# Interface substitutions in a minibinder against a ribosomal protein S18-alanine N-acetyltransferase

The starting design is a 93-residue minibinder that rests mainly through its fourth helix on the strands of its target, ribosomal protein S18-alanine N-acetyltransferase from Erysipelotrichaceae. Structures and effects alike come from computational prediction, with nothing measured in a laboratory.

Target sequence: MIREMKESDLAAVARLEKECFTSCWSEEQYRAELSENAFSHLYVLVEGEELIGYLVYWITFETAQLCKLAVAPAHRRKGHATALMEQMMHAAGQAQCEFITLEVRVSNRSAIALYERFGFTRAGLRKGYYQDNGEDAYVYACAIGGSIQ

Starting design: QEVKIDAEELKEYLRKNVKRARERGYINDKSYEDEMEVVDEIDDGMTLDEILEILSKNPQFQTLFVLLYQYVILQMIKDPRFDFDIYFKRPKQ

Computed backbone of the complex, before any changes:
Amino acid sequence: MIREMKESDLAAVARLEKECFTSCWSEEQYRAELSENAFSHLYVLVEGEELIGYLVYWITFETAQLCKLAVAPAHRRKGHATALMEQMMHAAGQAQCEFITLEVRVSNRSAIALYERFGFTRAGLRKGYYQDNGEDAYVYACAIGGSIQ
Amino acid sequence: QEVKIDAEELKEYLRKNVKRARERGYINDKSYEDEMEVVDEIDDGMTLDEILEILSKNPQFQTLFVLLYQYVILQMIKDPRFDFDIYFKRPKQ
Repeated sequence: MIREMKESDLAAVARLEKECFTSCWSEEQYRAELSENAFSHLYVLVEGEELIGYLVYWITFETAQLCKLAVAPAHRRKGHATALMEQMMHAAGQAQCEFITLEVRVSNRSAIALYERFGFTRAGLRKGYYQDNGEDAYVYACAIGGSIQ
Repeated sequence: QEVKIDAEELKEYLRKNVKRARERGYINDKSYEDEMEVVDEIDDGMTLDEILEILSKNPQFQTLFVLLYQYVILQMIKDPRFDFDIYFKRPKQ
């Protein structure tokens, strides 16, 4: 089940993030995102009582930005990442966004493959974007709903 | 090569969207006033990376940071003459 993230989820989100990423947002950063960023939309994926994934994206009027998408390693390849992506794509369409954008490590082949299946294409390169190891990021973008007329 | 912003164009974009944020109730009048003061301080001598770095370190300007970030991304996407590497500066050491 995908539901809105609550403050009570933040410890579990921070724990899962350490399993999924090498450069992590802190629990404090998630709290600020949840309470202070009106552009931010935060969701968790729960199976039983276990938090097994999460999604964070921004909607800034005509544009959406995927910030975080994670599925616990033990729960991968079961359609969960696809379901999280579908929720974001639907929300962006409902908000009448023209584009969704994201940054992704150039080495993250599995994430890139997922985004490409959703119609995202490479739009740019941010050199040295990831501070932990200086890795470059691709900028990927997806047009929403075709014509905006 | 060094890329300079058109400060007037950027400020117009930011003012428009900070006003939209207030109208939607995303920020209160105090935050609106504070963020508009920051927008007024943007000038032609600043790079987009410099502005983004300052805003990312000040959580009270989160709305402005998100809007500026989106402006940069949109410029990279919408302008076919746009050299994506022009806006990607290495972090300063």

Along binder helix 4, T63, V66 and L67 meet target F39, while Y69 lies against target W58 and Q65 and hydrogen-bonds to target E103. Further on, I73, M76 and I77 touch target T101, V139 and F99, respectively. Binder N17, R20 and R24 in helix 1, together with loop residue Y26, surround target F61, and R20 forms a salt bridge with target E62.

Each mutant is compared with the baseline, the best design so far. Residues belong to the binder unless marked as the target's.

## 1. Y69→F, I77→Y, P91→S

Together, Y69→F, I77→Y and P91→S are predicted to be harmful. Lacking a hydroxyl, F69 cannot hydrogen-bond to target E103, and it also leaves target W58. Y77 adds contacts with target A123 and A141, while position 91 has no stable partner before or after. The lost hydrogen bond is a plausible cause, though it is not tested alone.

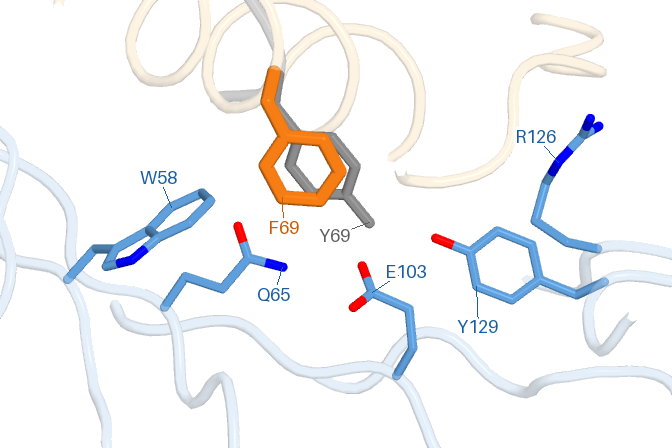
Y69→F beside target W58, Q65 and E103, with the old side chain gray, the new one orange and target residues blue. These views use one predicted model apiece and draw its polar contacts as dashes; the text goes by what most predictions agree on, which may be fewer bonds.

## 2. R20→N, A21→V, R24→I, Q70→N

The mutant carrying R20→N, A21→V, R24→I and Q70→N is predicted to be deleterious. Uncharged N20 gives up the salt bridge with target E62, and the binder shifts. V21 settles against target F39 and F61, I24 stays on target F61, and N70 hydrogen-bonds to target T60 and T63. These contacts apparently do not make up for the lost ion pair or the altered pose.

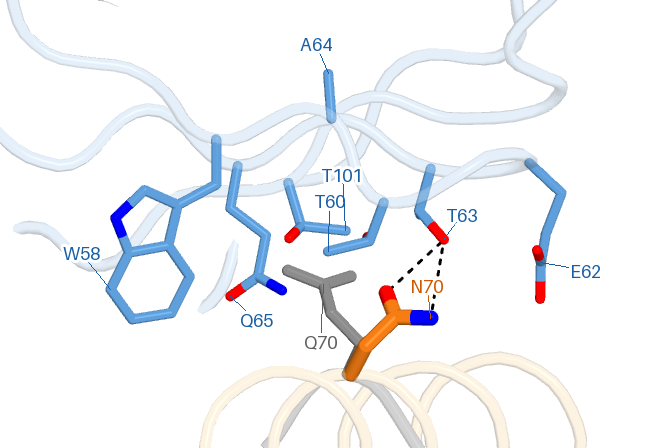
Q70→N among target T60, E62, T63 and Q65.

## 3. Q62→L, D85→N, K92→N

Q62→L, D85→N and K92→N are jointly predicted to be beneficial, and this mutant becomes the baseline. L62 keeps the contact with target N37 and reaches target E36, whose aliphatic stem offers leucine a nonpolar surface. Q70 gains a hydrogen bond to target T60 but leaves target T63. N85 only grazes target K127, as aspartate did, and position 92 remains unengaged. L62 is the likeliest contributor, although the substitutions cannot be separated.

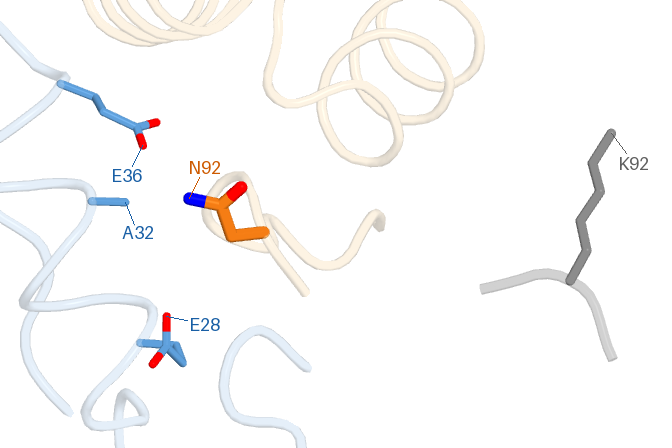
K92→N with target E28, A32 and E36, the old binder superimposed on the new pose.

## 4. R20→D, L74→V, Y87→K, R90→S

Combining R20→D, L74→V, Y87→K and R90→S is predicted to be strongly harmful. D20 loses target F61 and E62, and its negative charge would be a poor match for that glutamate. V74 withdraws from target F99, K87 loses the contact tyrosine had with target Y129, and S90 abandons target W25, Q29 and W58.

The pose moves, and Y69 loses its packing on target W58 and a hydrogen bond to target R126. Despite a new salt bridge from D49 to target R126, the losses are widespread, and none can be singled out.

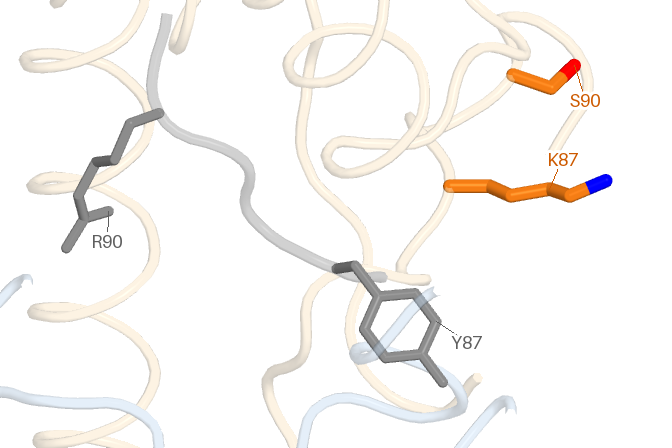
R90→S and Y87→K, with the old binder superimposed on the new pose and no target residue near enough to draw.

## 5. Y26→F, I73→L, M76→L, R90→F

The set Y26→F, I73→L, M76→L and R90→F is predicted to be neutral, so the baseline stands. F26 keeps target A38 and F39 but not F61. L73 moves from target T101 to target E103 and V139, and L76 keeps target V139 while losing target R126. F90 covers target W25 and W58, as arginine did, but not target Q29. Each new side chain retains some nonpolar packing, which may explain the tolerance.

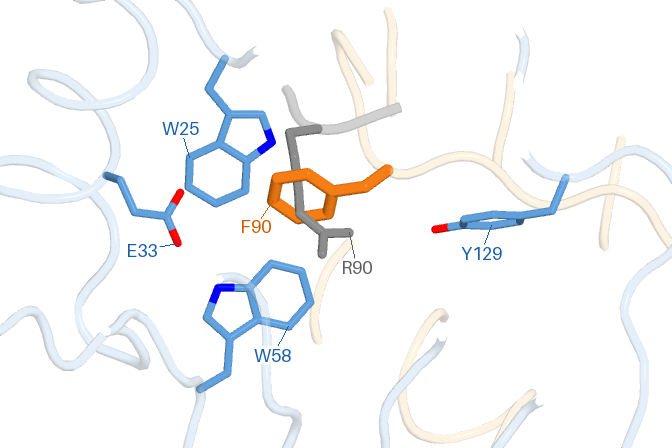
R90→F near target W25, E33 and W58, the old binder superimposed on the new pose.

## 6. L62→K, I73→D, I86→H

A deleterious effect is predicted for L62→K, I73→D and I86→H. D73 hydrogen-bonds to target Q65 and T101, but brings a negative charge close to target E103. Repulsion and the cost of desolvating a carboxylate may outweigh those bonds. In addition, K62 loses target E36, and the backbone at position 86 no longer bonds to target R126.

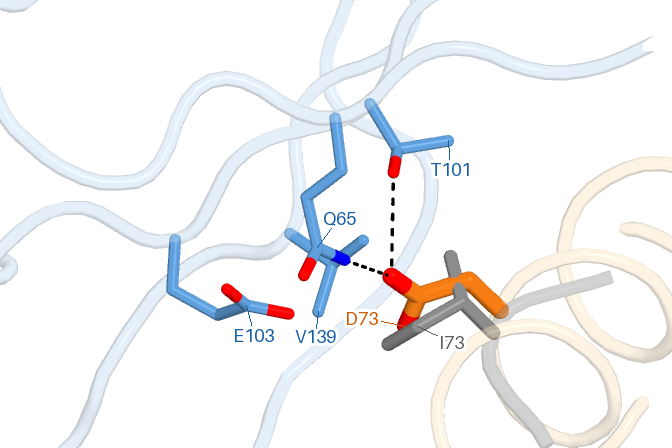
I73→D with target Q65, T101, E103 and V139.

## 7. V66→I, L67→Q, Y69→M

V66→I, L67→Q and Y69→M are predicted to be harmful as a group. M69 has neither ring nor hydroxyl, and loses both the packing on target W58 and the hydrogen bonds to target E103 and R126. Polar Q67 leaves target F39 and T60 for target F61, while the larger I66 adds target T60. The pose shifts, consistent with a disturbed seating of helix 4.

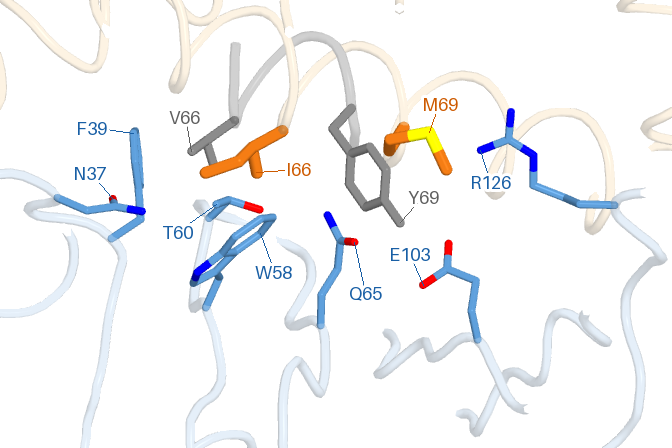
V66→I and Y69→M facing target F39, W58, T60, E103 and R126.

## 8. I77→E, F84→L

The pair I77→E and F84→L is predicted to be strongly deleterious. I77 rests on target F99, T101 and A141, whereas E77 makes only glancing contacts in that area. L84 packs more closely on target R126 than phenylalanine did, while L62 loses target E36. The most likely explanation is that a charged group is unsuited to the largely hydrophobic patch at target F99.

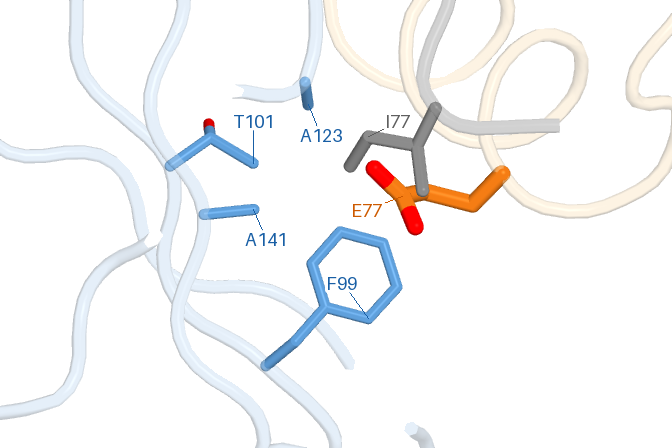
I77→E beside target F99, T101, A123 and A141.

## 9. N17→R, Q70→N, R90→Q

With N17→R, Q70→N and R90→Q, the net change is predicted to be harmful. R17 adds a salt bridge to target E62, but the shorter N70 loses its hold on target T60, and Q90 gives up packing on target W25 and W58. Q70→N also appears in mutant 2, which suggests a preference for glutamine's longer reach, though neither mutant isolates it.

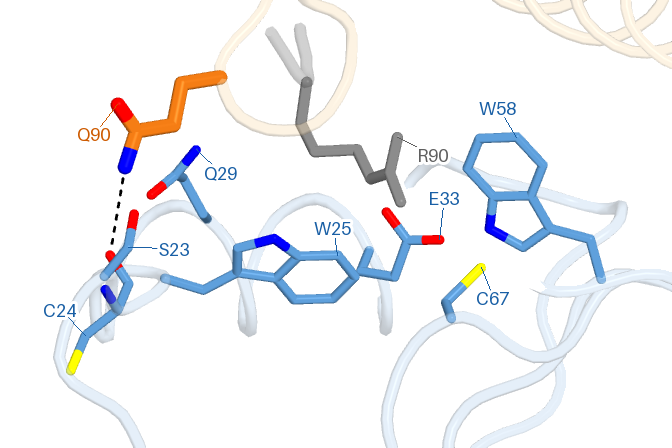
R90→Q near target S23, C24, W25, Q29 and W58.

## 10. I86→M, Y87→H, R90→A

I86→M, Y87→H and R90→A are predicted to be harmless, with no gain over the baseline. M86 loses the backbone bond to target R126, H87 merely brushes the target loop around Y129, and A90 has no lasting contact. P91 moves onto target W58 and may partly compensate. The arginine at position 90 thus appears dispensable, so its removal alone is unlikely to explain mutants 4 and 9.

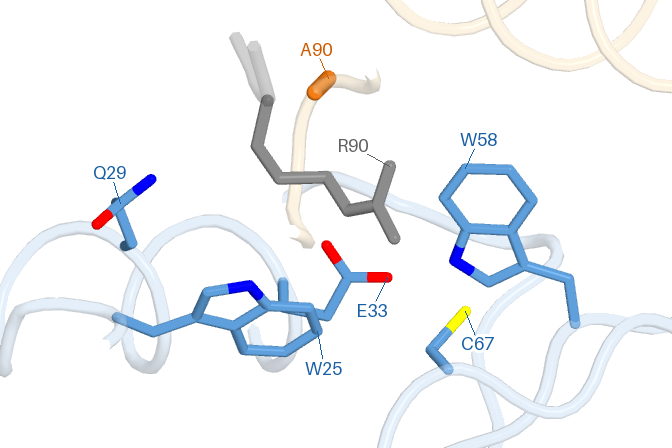
R90→A with target W25, Q29, E33 and W58.

## 11. D34→L, V66→A, F88→S, R90→Y

The combination of D34→L, V66→A, F88→S and R90→Y is predicted to be helpful, and all four pass into the baseline. S88 stays against target Y129 and adds a hydrogen bond that the phenylalanine side chain could not form. Y90 lies on target W25 and Q29, and position 34 remains away from the target.

A66 keeps target W58 but releases target F39. Nearby, P59 gains target A32 and E36, and L62 gains target A32, although Q70 loses its bond to target T60. The smaller alanine may let helix 4 settle differently, but credit belongs to the group.

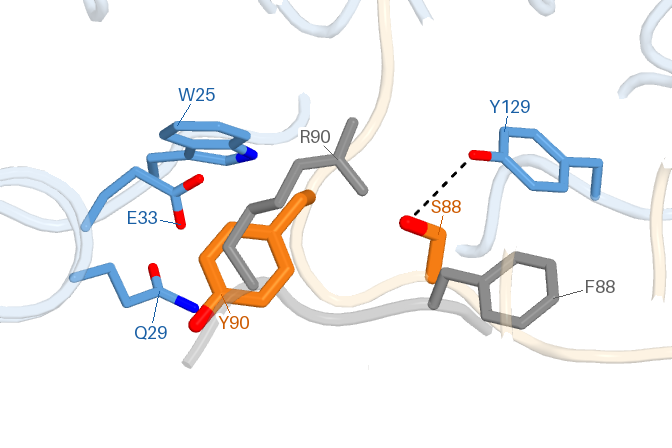
R90→Y and F88→S with target W25, Q29, E33 and Y129, the old binder superimposed on the new pose.

## 12. M76→T, Y87→K

M76→T with Y87→K is predicted to be beneficial, giving a new baseline. T76 trades packing on target R126 and V139 for a hydrogen bond to target R126. K87 keeps target Q131 and bonds to the backbone of target K127. S88 adds main-chain bonds to target Y129 and Q131, and Q70 bonds to the backbone of target T60.

This polar network seems to outweigh some lost packing, including that of Y69 on target W58. K87 made no stable contact in mutant 4, so its value probably depends on the surrounding residues and pose.

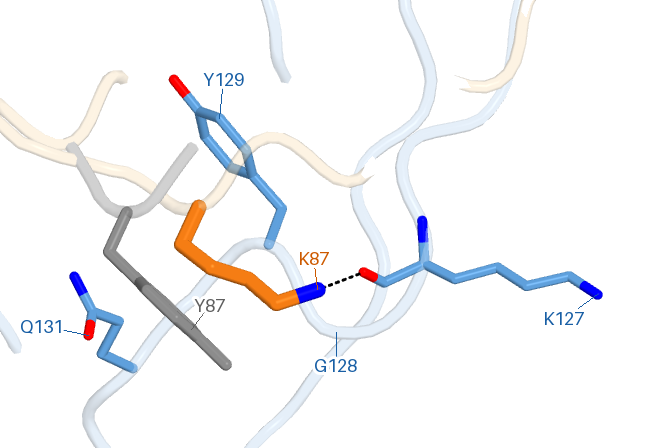
Y87→K along target K127, G128, Y129 and Q131.

## 13. Y69→H, P91→L

Y69→H and P91→L together are predicted to be deleterious. H69 still hydrogen-bonds to target E103 and adds bonds to target Q65 and R126, but loses target Y129 and tyrosine's packing. P91 had nestled against target S23, W25 and Y130, with a backbone bond to target K68; L91 instead touches target W58 and bonds to target W25. The hydrogen bonds that Q70, T76 and K87 gained in mutant 12 also disappear, suggesting that the disturbance spreads.

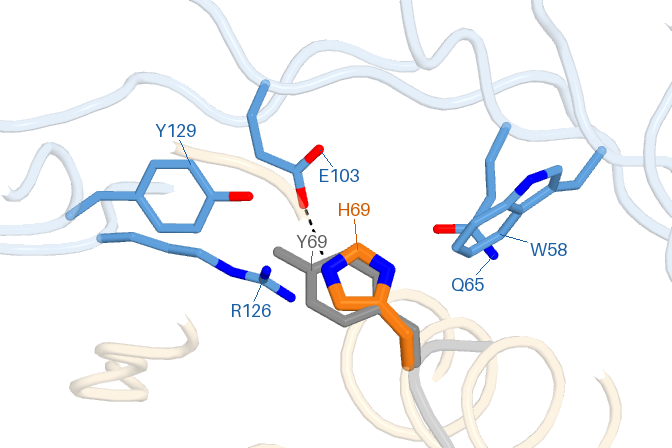
Y69→H among target Q65, E103, R126 and Y129.

## 14. N17→Q, Q60→K, I86→M

A neutral result is predicted for N17→Q, Q60→K and I86→M, and none is carried forward. Q17 preserves the contact with target F61, position 60 stays clear of the target, and M86 moves from target R126 to target Y129. Gains in packing by T63 and Y69 may offset the loss of K87's contacts and of the bond between Y69 and target Y129.

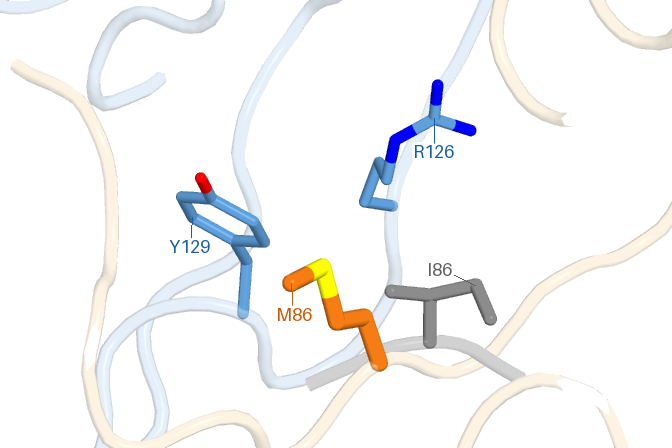
I86→M beside target R126 and Y129.

## 15. T63→S, Y69→H

The pairing of T63→S with Y69→H is predicted to be harmful. S63 keeps target F39 and adds hydrogen bonds to the backbone of target E36 and A38. H69 packs on target W58 and bonds to target Q65, E103 and R126, but again loses target Y129, while Q70 again loses target T60. Both histidine mutants fall short despite bonding to target E103, suggesting that tyrosine's size and reach matter along with its polarity.

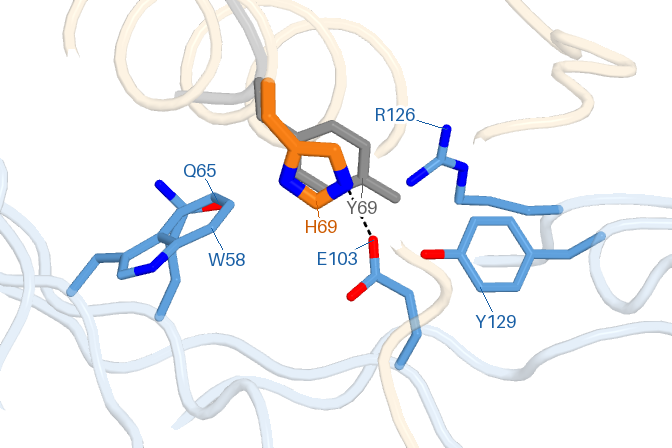
Y69→H with target W58, Q65, E103, R126 and Y129.

## The final design and what the target favors

The best design overall is mutant 12, which carries D34→L, Q62→L, V66→A, M76→T, D85→N, Y87→K, F88→S, R90→Y and K92→N. Its interface is modelled with confidence and is predicted to be far better than the starting one. Its tail is now engaged out to N92, which bonds to the backbone of target L66 and E103, and Q93, which bonds to target Y115.

Final design: QEVKIDAEELKEYLRKNVKRARERGYINDKSYELEMEVVDEIDDGMTLDEILEILSKNPQFLTLFALLYQYVILQTIKDPRFDFNIKSKYPNQ

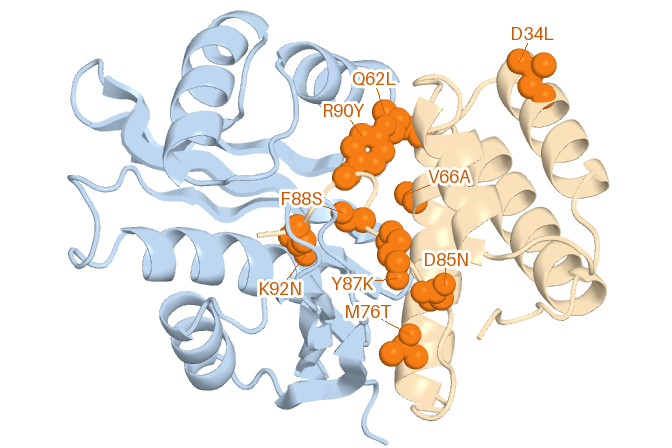
The whole final complex, with the target pale blue, the binder pale orange and side chains that differ from the start as orange spheres.

Because substitutions are always grouped, preferences at single positions are inferences. In helix 4, the predictions favor tyrosine at 69, bonded to target E103 and Y129; every mutant replacing it fares worse. They also favor leucine at 62 and 67, a small residue at 66 against target W58, glutamine at 70, and aliphatic side chains at 73 and 77. In helix 1, they favor packing around target F61 and keeping R20 paired with target E62.

Toward the C terminus, the favored arrangement is polar T76, K87 and S88 bonded along target R126 to Q131, followed by Y90 and P91 against target W25, although position 90 tolerates other residues. The predictions argue against acidic side chains at 20, 73 and 77, which would lie near target glutamates or the hydrophobic patch at target F99, and against adding hydrogen bonds at the expense of well-fitted packing.